# An antibody Fv against a stress-response A/B barrel protein

The target is a stress-response A/B barrel domain-containing protein from Bacillota.

Target sequence (residues cited without a prefix): MTHYVLLKFKPGTDLDAVEASVRETYEKLDQLLPFLTDSVVFRNCVDRDSNADLMAVVQLDSSEHLNDYLTHPLHIQMAQDFKDALAARTSFDHN

Starting Fv (heavy chain H:, light chain L:, each numbered sequentially): VH: QVQLVQSGAEVKKPGESVKVSCKASGYNFTNRMMHWVRQAPGQGLEWMGWIFPVLGFTQYNEKFKGRVTITADKSTSTAYMELSSLRSEDTAVYYCARFGKGDTYWGQGTTVTVSS VL: DIQMTQSPSSLSASVGDRVTITCKASQNKYSFVAWYQQKPGKAPKLLISSKGILASGVPSRFSGSGSGTDFTLTISSLQPEDFATYFCQQTYNRIKTFGQGTKVEIK

Predicted starting complex, target first:
């Protein structure tokens, strides 16, 4: 199954720093989680109010592992690290 | 069993294009990235790019930017790599590969020869 | 722009020798180095994952070590079937970067 997360940050946020932190977290998760088969992080390239700033695309080998991914300490730590800067989060899952 | 079966050898002239196919079986093609890697005679491996078939996302090695296009047909579980404006230095074996954490699979390779 | 530099480019060794191949990354991004074996006319074969784990069916005489920018493949007792070319590979943000290869010739 594929998990998508769109992240939008408050004005004035250092997006380069957030992007680097998010990319580093997924590189670590990719190494640590056998059921996380692929992941990629994109930076938004069009300056529009309707756009998010970052998108993560995460492939899991089964939907039964979604909660294990979401509750992993590194994933939780990443969310806590940008919690105060985050303006919006939208997720989507499909088979 | 995971299998990656590539199209046959090709002979091209400089300036032409080549399109190599890679048919996947034994796994969910849509949900895994497919990579393309080439190897010139007597040389090392050179990563060309990947496609994530679920939405057609791609990333290319900047060396090939503007000349390489990677596509996927989800209905046939087939990835394609097209290289345009061929030069003699593009003579190589072209591989598709699905990289994993100990379960990496390679196609058998497709020899492309570019000669005048 | 990560570049991977292997050394030596080739070596000759006898059956039973300990063989060491090194790979240096131009930047310290991650400890993600995999090792591949390639025999003439064949596709590469994964030997050791980026976590230093032997791939299925790979003999225990193969081992990987290293961190930061310096990585090593060791063959503890070279066998006749180990005649091949060996590549290191690093991944950063889904980009694959290979070393130029090390050809191992058995005397």
């Amino acid at each position: 199954m594929t998990h998508y997360v769109l992240l939008k940050f408050k004005p004035g946020t250092d997006l380069d720093a957030v992007e680097a932190s998010v990319r580093e977290t997924y590189e670590k998760l990719d190494q640590l989680l056998p059921f996380l088969t692929d992941s990629v992080v994109f930076r938004n390239c069009v300056d529009r109010d309707s756009n998010a700033d970052l998108m993560a695309v995460v492939q899991l080998d089964s939907s039964e592992h979604l909660n294990d991914y979401l509750t992993h300490p590194l994933h939780i730590q990443m969310a806590q690290d940008f919690k105060d800067a985050l303006a919006a989060r939208t997720s989507f899952d499909h088979n | 069993q995971v299998q990656l079966v590539q199209s046959g050898a090709e002979v091209k002239k400089p300036g032409e294009s080549v399109k190599v196919s890679c048919k996947a079986s034994g796994y969910n093609f849509t949900n895994r990235m497919m990579h393309w890697v080439r190897q010139a005679p007597g040389q090392g491996l050179e990563w060309m790019g990947w496609i994530f078939p679920v939405l057609g996302f791609t990333q290319y090695n900047e060396k090939f930017k503007g000349r390489v296009t990677i596509t996927a047909d989800k209905s046939t579980s087939t990835a394609y790599m097209e290289l345009s404006s061929l030069r003699s230095e593009d003579t190589a074996v072209y591989y598709c590969a699905r990289f994993g954490k100990g379960d990496t699979y390679w196609g058998q390779g497709t020899t492309v020869t570019v000669s005048s | 722009d990560i570049q991977m530099t292997q050394s030596p480019s080739s070596l000759s060794a006898s059956v039973g020798d300990r063989v060491t191949i090194t790979c240096k990354a131009s930047q310290n991004k991650y400890s993600f180095v995999a090792w591949y074996q390639q025999k003439p006319g064949k596709a590469p074969k994964l030997l050791i994952s980026s976590k230093g784990i032997l791939a299925s069916g790979v003999p225990s005489r193969f081992s990987g070590s290293g961190s930061g920018t310096d990585f090593t493949l060791t063959i503890s007792s070279l066998q006749p079937e180990d005649f091949a070319t060996y590549f290191c590979q690093q991944t950063y943000n889904r980009i694959k970067t290979f070393g130029q290869g090390t050809k191992v010739e058995i005397k």

All structures and effects described here are computed predictions for the binding interface, not measurements.

## CDR-L3 and CDR-H3 at the acidic helix

The first variant, L:p.Arg94Tyr in CDR-L3, is predicted to diminish binding. The arginine forms salt bridges with Glu27 and Asp30 and hydrogen-bonds to the Ser39 backbone. With tyrosine no reliable pose emerges, possibly because this acidic region loses a counter-charge.

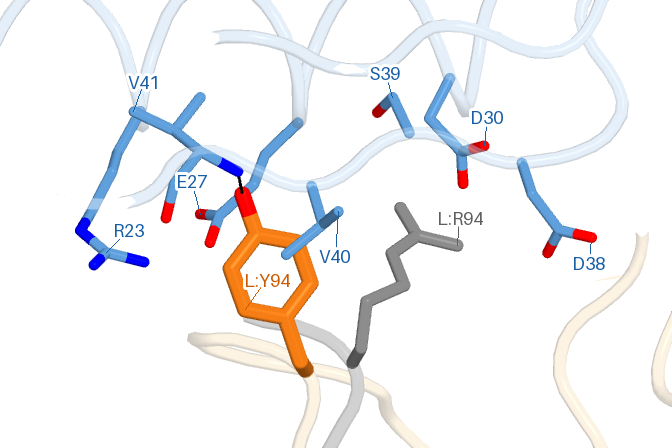
L:p.Arg94Tyr near Glu27, Asp30 and Ser39, with the old side chain gray, the new one orange and target residues blue. In every panel, a dashed line is a polar contact in that particular model; the text goes by what most predictions agree on, which may be fewer bonds.

Pairing H:p.Lys101Asn in CDR-H3 with L:p.Arg94Ile has a strongly negative predicted effect. The lysine bridges to Asp30 and hydrogen-bonds to the backbones of Asp30, Leu33 and Leu36. Both charged partners of Asp30 disappear together and the pose becomes uncertain, so neither mutation can be singled out.

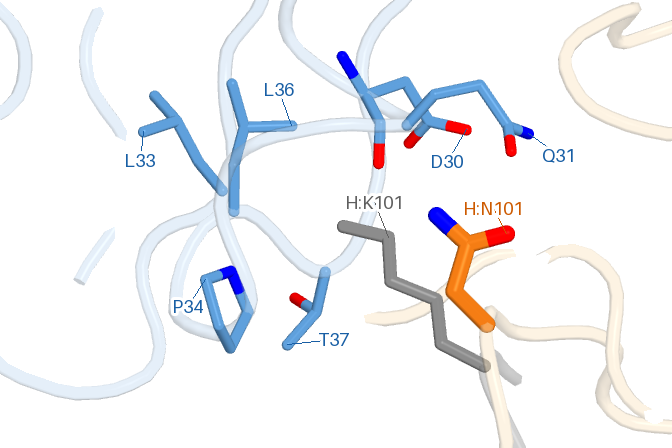
H:p.Lys101Asn, overlaid on the earlier pose, beside Asp30, Leu33 and Leu36.

## CDR-L2 and CDR-H1

In CDR-L2, L:p.Lys51Thr is predicted to boost binding. The lysine lies against Gln31 and Leu32 and hydrogen-bonds to the Gln31 backbone, whereas threonine makes no consistent contact. The contacts do not explain the gain. This variant becomes the working design.

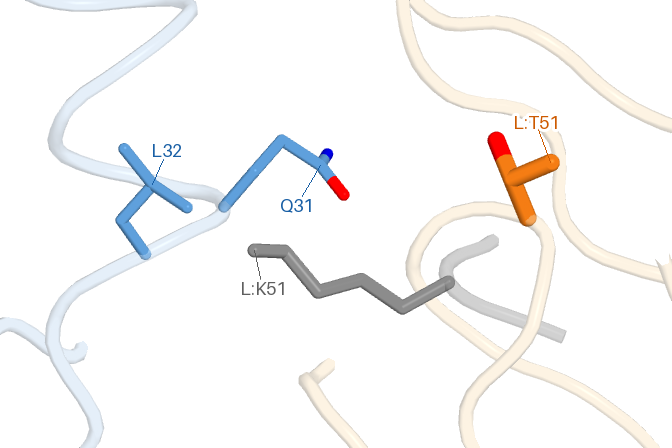
L:p.Lys51Thr beside Gln31 and Leu32.

The predicted effect of H:p.Arg32Tyr in CDR-H1 is neutral. Tyrosine still rests on Thr37 but cannot keep the salt bridge to Asp38. New hydrogen bonds from H:Asn31 to Thr37 and Gln59 may compensate. The working design retains arginine.

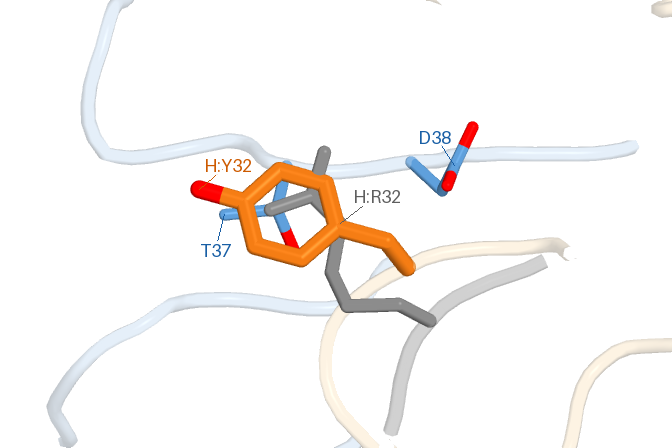
H:p.Arg32Tyr beside Thr37 and Asp38.

Together, H:p.Asn31Val and the CDR-H2 mutation H:p.Leu55Tyr are predicted to diminish binding sharply. The original side chains touch Gln59 and Tyr4, respectively. Their replacements yield no dependable pose, leaving the cause unresolved.

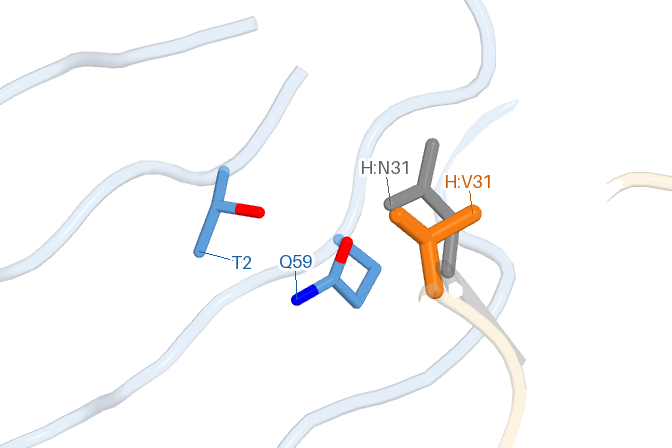
H:p.Asn31Val near Thr2 and Gln59.

## CDR-H2 and CDR-L3 along the strands

H:p.Phe52Trp is predicted to boost binding. In the working design the phenylalanine rests on Asp38, while tryptophan extends across Asp38, Ser39, Val40, Val57 and Gln59. The larger indole probably covers this strand surface more completely. H:Arg32 and L:Asn93 also gain hydrogen bonds to the target backbone, and the mutation is carried forward.

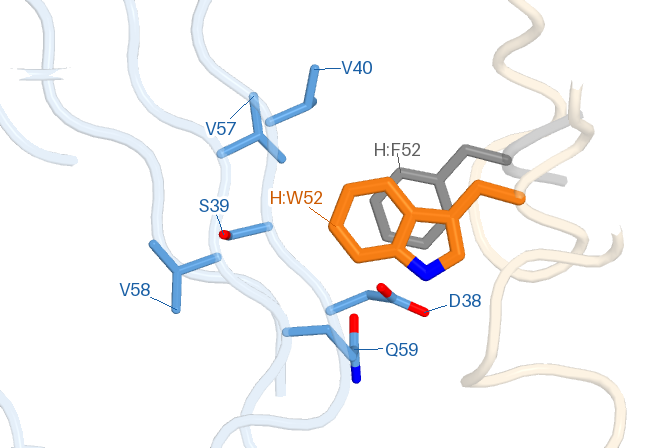
H:p.Phe52Trp with Asp38, Ser39, Val40, Val57 and Gln59.

For L:p.Asn93Met, the predicted effect is negative. Methionine preserves the contact with Arg23 and the main-chain hydrogen bond to Glu27, but loses the bond to the Val41 backbone. A small polar amide may suit this spot better than a hydrophobic chain.

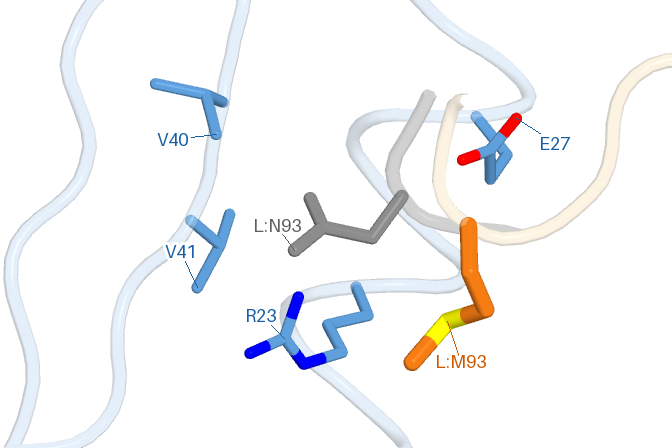
L:p.Asn93Met among Arg23, Glu27 and Val41.

H:p.Leu55Phe leaves predicted binding essentially unchanged. The ring keeps leucine's contact with Thr2 and reaches Val57, but losses elsewhere, including the bond from H:Arg32 to the Thr37 backbone, may offset this. Leucine stays.

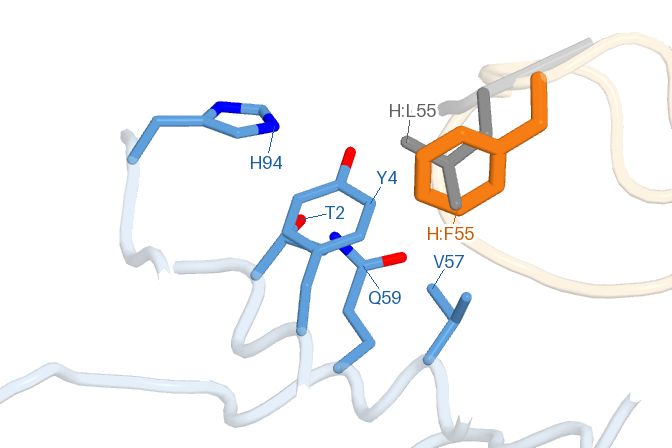
H:p.Leu55Phe near Thr2, Tyr4 and Val57.

The nearby H:p.Phe57Gly is also predicted to be neutral and is not retained. Removing the ring ends its contact with Phe42, but H:Leu55 now meets Tyr4, Phe42 and Val57. The neighbouring leucine apparently takes over the hydrophobic patch.

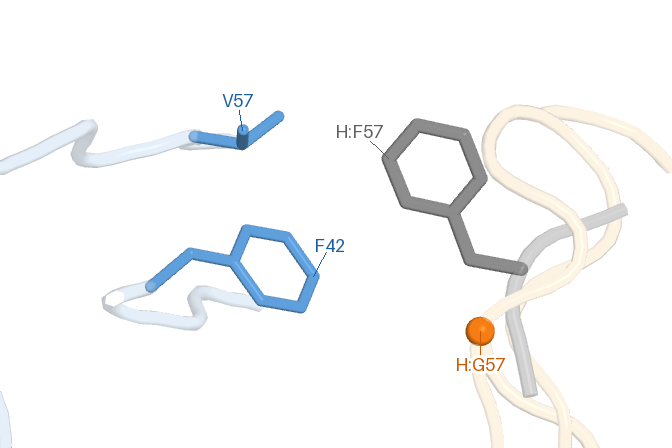
H:p.Phe57Gly beside Phe42 and Val57.

On its own, H:p.Leu55Tyr is predicted to diminish binding. Tyrosine hydrogen-bonds to Thr2 and touches Val57, yet H:Arg32 and L:Asn93 lose their bonds to the Thr37 and Val41 backbones. Since phenylalanine is tolerated, the added hydroxyl is a likelier cause than the ring.

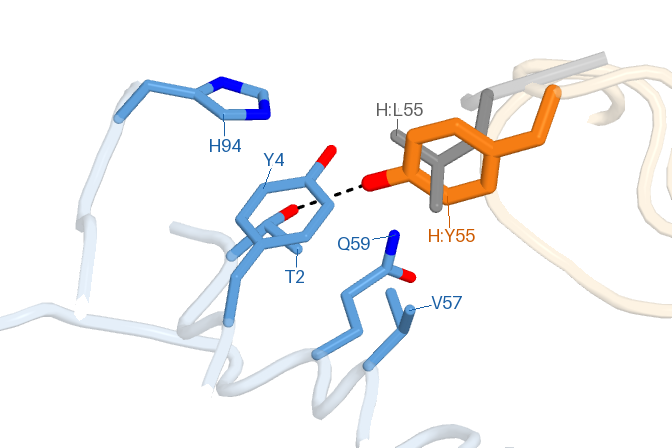
H:p.Leu55Tyr near Thr2, Tyr4 and Val57.

L:p.Arg94Met has little predicted effect. The arginine's salt bridges with Glu27, Asp30 and now Asp38 give way to simple packing against Val40, while L:Phe32 gains contact with Glu24 and Glu27. In this tryptophan-containing background, hydrophobic contact can apparently substitute for the charge. The working design is unchanged.

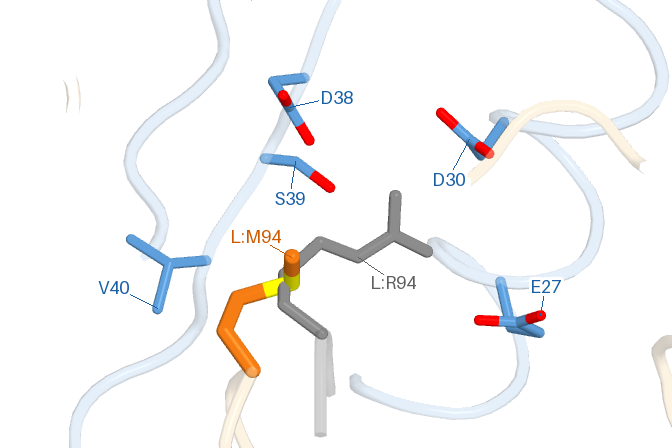
L:p.Arg94Met with Glu27, Asp30, Asp38 and Val40.

Combining H:p.Trp52Leu with L:p.Asn93Trp is predicted to diminish binding greatly. Leucine keeps only Gln59 from the broad indole footprint, and the light-chain tryptophan lacks asparagine's bond to Val41. Both losses agree with the single mutations at these positions, although their shares cannot be separated.

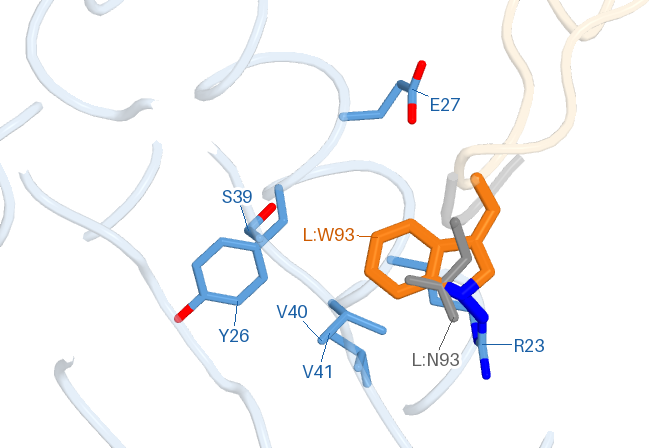
L:p.Asn93Trp near Arg23, Glu27 and Val41.

The predicted effect of H:p.Leu55Tyr with H:p.Phe57Asp is strongly negative. The original residues lie against Thr2 and Phe42, and the variant cannot be placed with confidence. Tyrosine is already unfavorable alone, and a carboxylate facing a hydrophobic patch may add to the penalty.

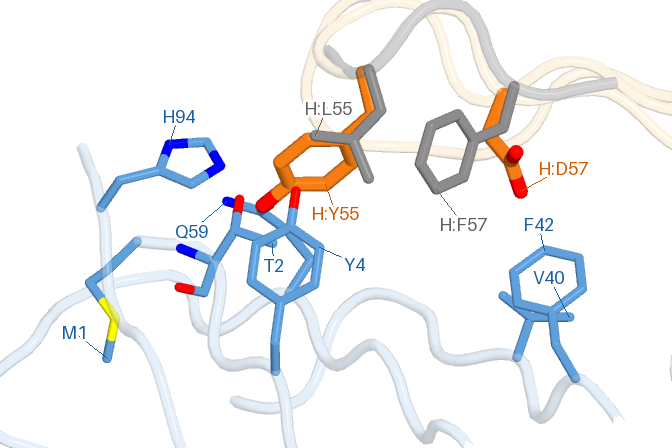
H:p.Leu55Tyr and H:p.Phe57Asp, overlaid on the earlier pose, near Thr2, Tyr4 and Phe42.

## CDR-L1 and the edge of CDR-H2

L:p.Ser31Asn in CDR-L1 is predicted to boost binding and enters the working design. Serine only grazes Glu24, and asparagine has no persistent target contact. The adjacent L:Phe32 gains contact with Glu27, but other contacts are lost, so any benefit is presumably indirect.

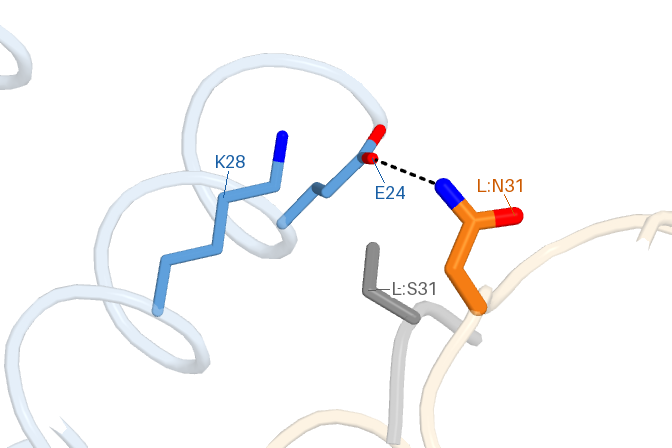
L:p.Ser31Asn near Glu24 and Lys28.

H:p.Leu55Ile makes no appreciable difference to predicted binding. Leucine's packing on Thr2 becomes a glancing approach to Thr2, Tyr4, Val57 and His94. This position seems to accept several nonpolar shapes, and leucine is kept.

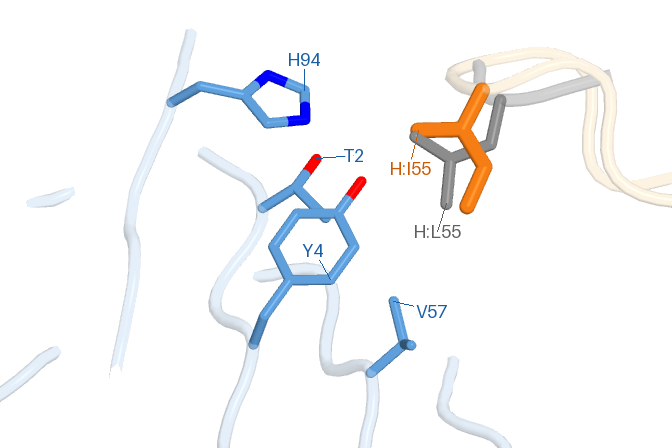
H:p.Leu55Ile near Thr2, Tyr4, Val57 and His94.

## CDR-H1 and the surrounding loops

When H:p.Met33Arg accompanies L:p.Arg94Tyr, the predicted effect is positive. The new arginine keeps methionine's contacts with Asp38 and Val40, adding a salt bridge to Asp38 and a hydrogen bond to the Ser39 backbone. Tyrosine gives up the light-chain salt bridges and settles against Val40 and Phe42, while H:Arg32 gains a bridge to Asp30.

The heavy chain thus appears to supply the charge that the light chain surrenders, which could explain why tyrosine fares differently than in the first variant. The background has also changed, however, and H:p.Met33Arg is not tested alone. Both mutations join the working design.

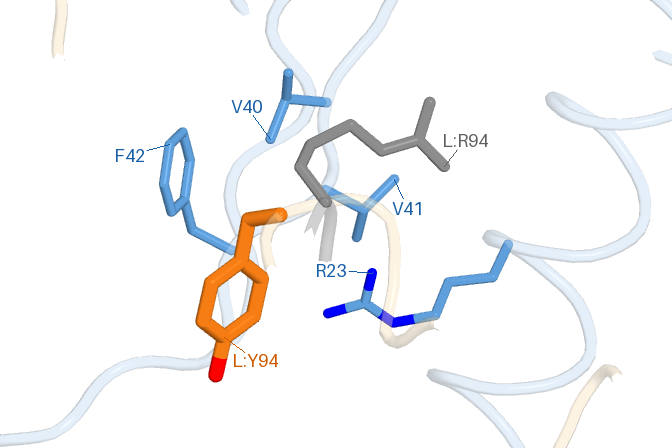
L:p.Arg94Tyr beside Val40 and Phe42, with the earlier binder overlaid on the new pose.

H:p.Asn31Ser with H:p.Phe57Tyr is predicted to diminish binding substantially. Serine keeps asparagine's contact with Gln59 but not with Thr37, and tyrosine reaches Phe42 where phenylalanine only brushes Tyr4. The pose shifts, and H:Arg32 loses its Asp30 salt bridge and its bond to the Thr37 backbone. That disruption may account for the decline, but either mutation could cause it.

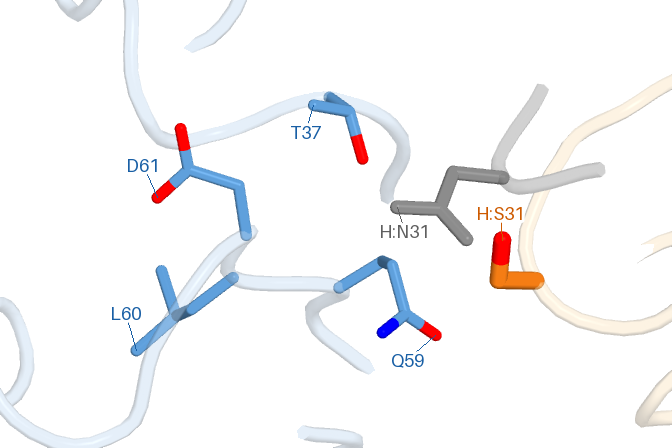
H:p.Asn31Ser near Thr37 and Gln59.

For H:p.Arg32Tyr with H:p.Phe57Tyr, the predicted effect is strongly negative, and no trustworthy pose is found. H:Arg32 now bridges both Asp30 and Asp38, so it may be harder to replace than before. However, H:p.Phe57Tyr also occurs in the preceding variant and could itself be responsible.

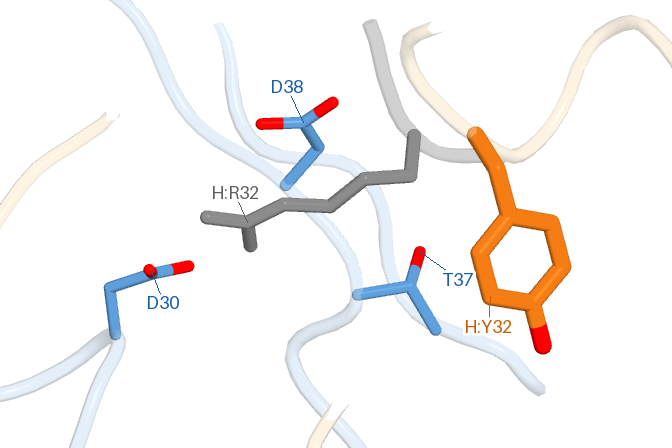
H:p.Arg32Tyr with Asp30, Thr37 and Asp38.

## The complete interface

The best design carries H:p.Met33Arg, H:p.Phe52Trp, L:p.Ser31Asn, L:p.Lys51Thr and L:p.Arg94Tyr. Its interface is modelled with confidence, and it is predicted to bind far better than the starting Fv.

Final sequence: VH: QVQLVQSGAEVKKPGESVKVSCKASGYNFTNRRMHWVRQAPGQGLEWMGWIWPVLGFTQYNEKFKGRVTITADKSTSTAYMELSSLRSEDTAVYYCARFGKGDTYWGQGTTVTVSS VL: DIQMTQSPSSLSASVGDRVTITCKASQNKYNFVAWYQQKPGKAPKLLISSTGILASGVPSRFSGSGSGTDFTLTISSLQPEDFATYFCQQTYNYIKTFGQGTKVEIK

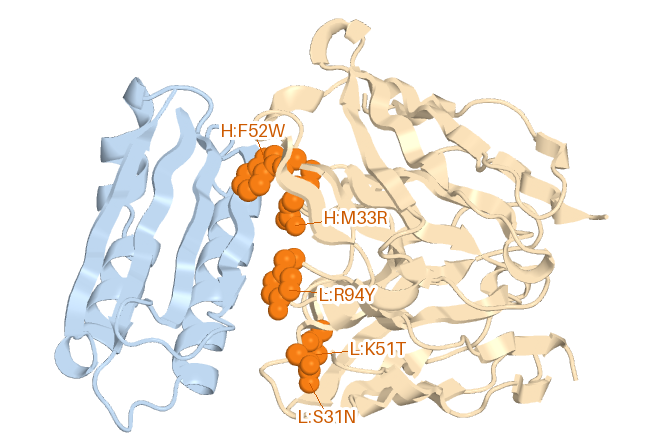
The final complex, with the target pale blue, the binder pale orange and side chains that differ from the start as orange spheres.

The predictions favor positive charge facing Asp30 and Asp38, supplied by H:Arg32, H:Arg33 and H:Lys101, which also hydrogen-bond to the target backbone. They favor a broad aromatic residue, H:Trp52, over the strands around Val40 and Val57. With the heavy-chain arginines in place, L:Tyr94 can cover Val40 and Phe42.

Around this core, the models prefer asparagine at L:93 and a nonpolar side chain at H:55. L:Thr51 and L:Asn31 are favored despite making no steady contact. Tyrosine at H:55 and bulky hydrophobic residues at L:93 are best avoided. On the weaker evidence of paired mutations, so are shrinking H:Trp52, replacing H:Asn31, placing tyrosine or aspartate at H:57, and removing the positive charges around Asp30 together.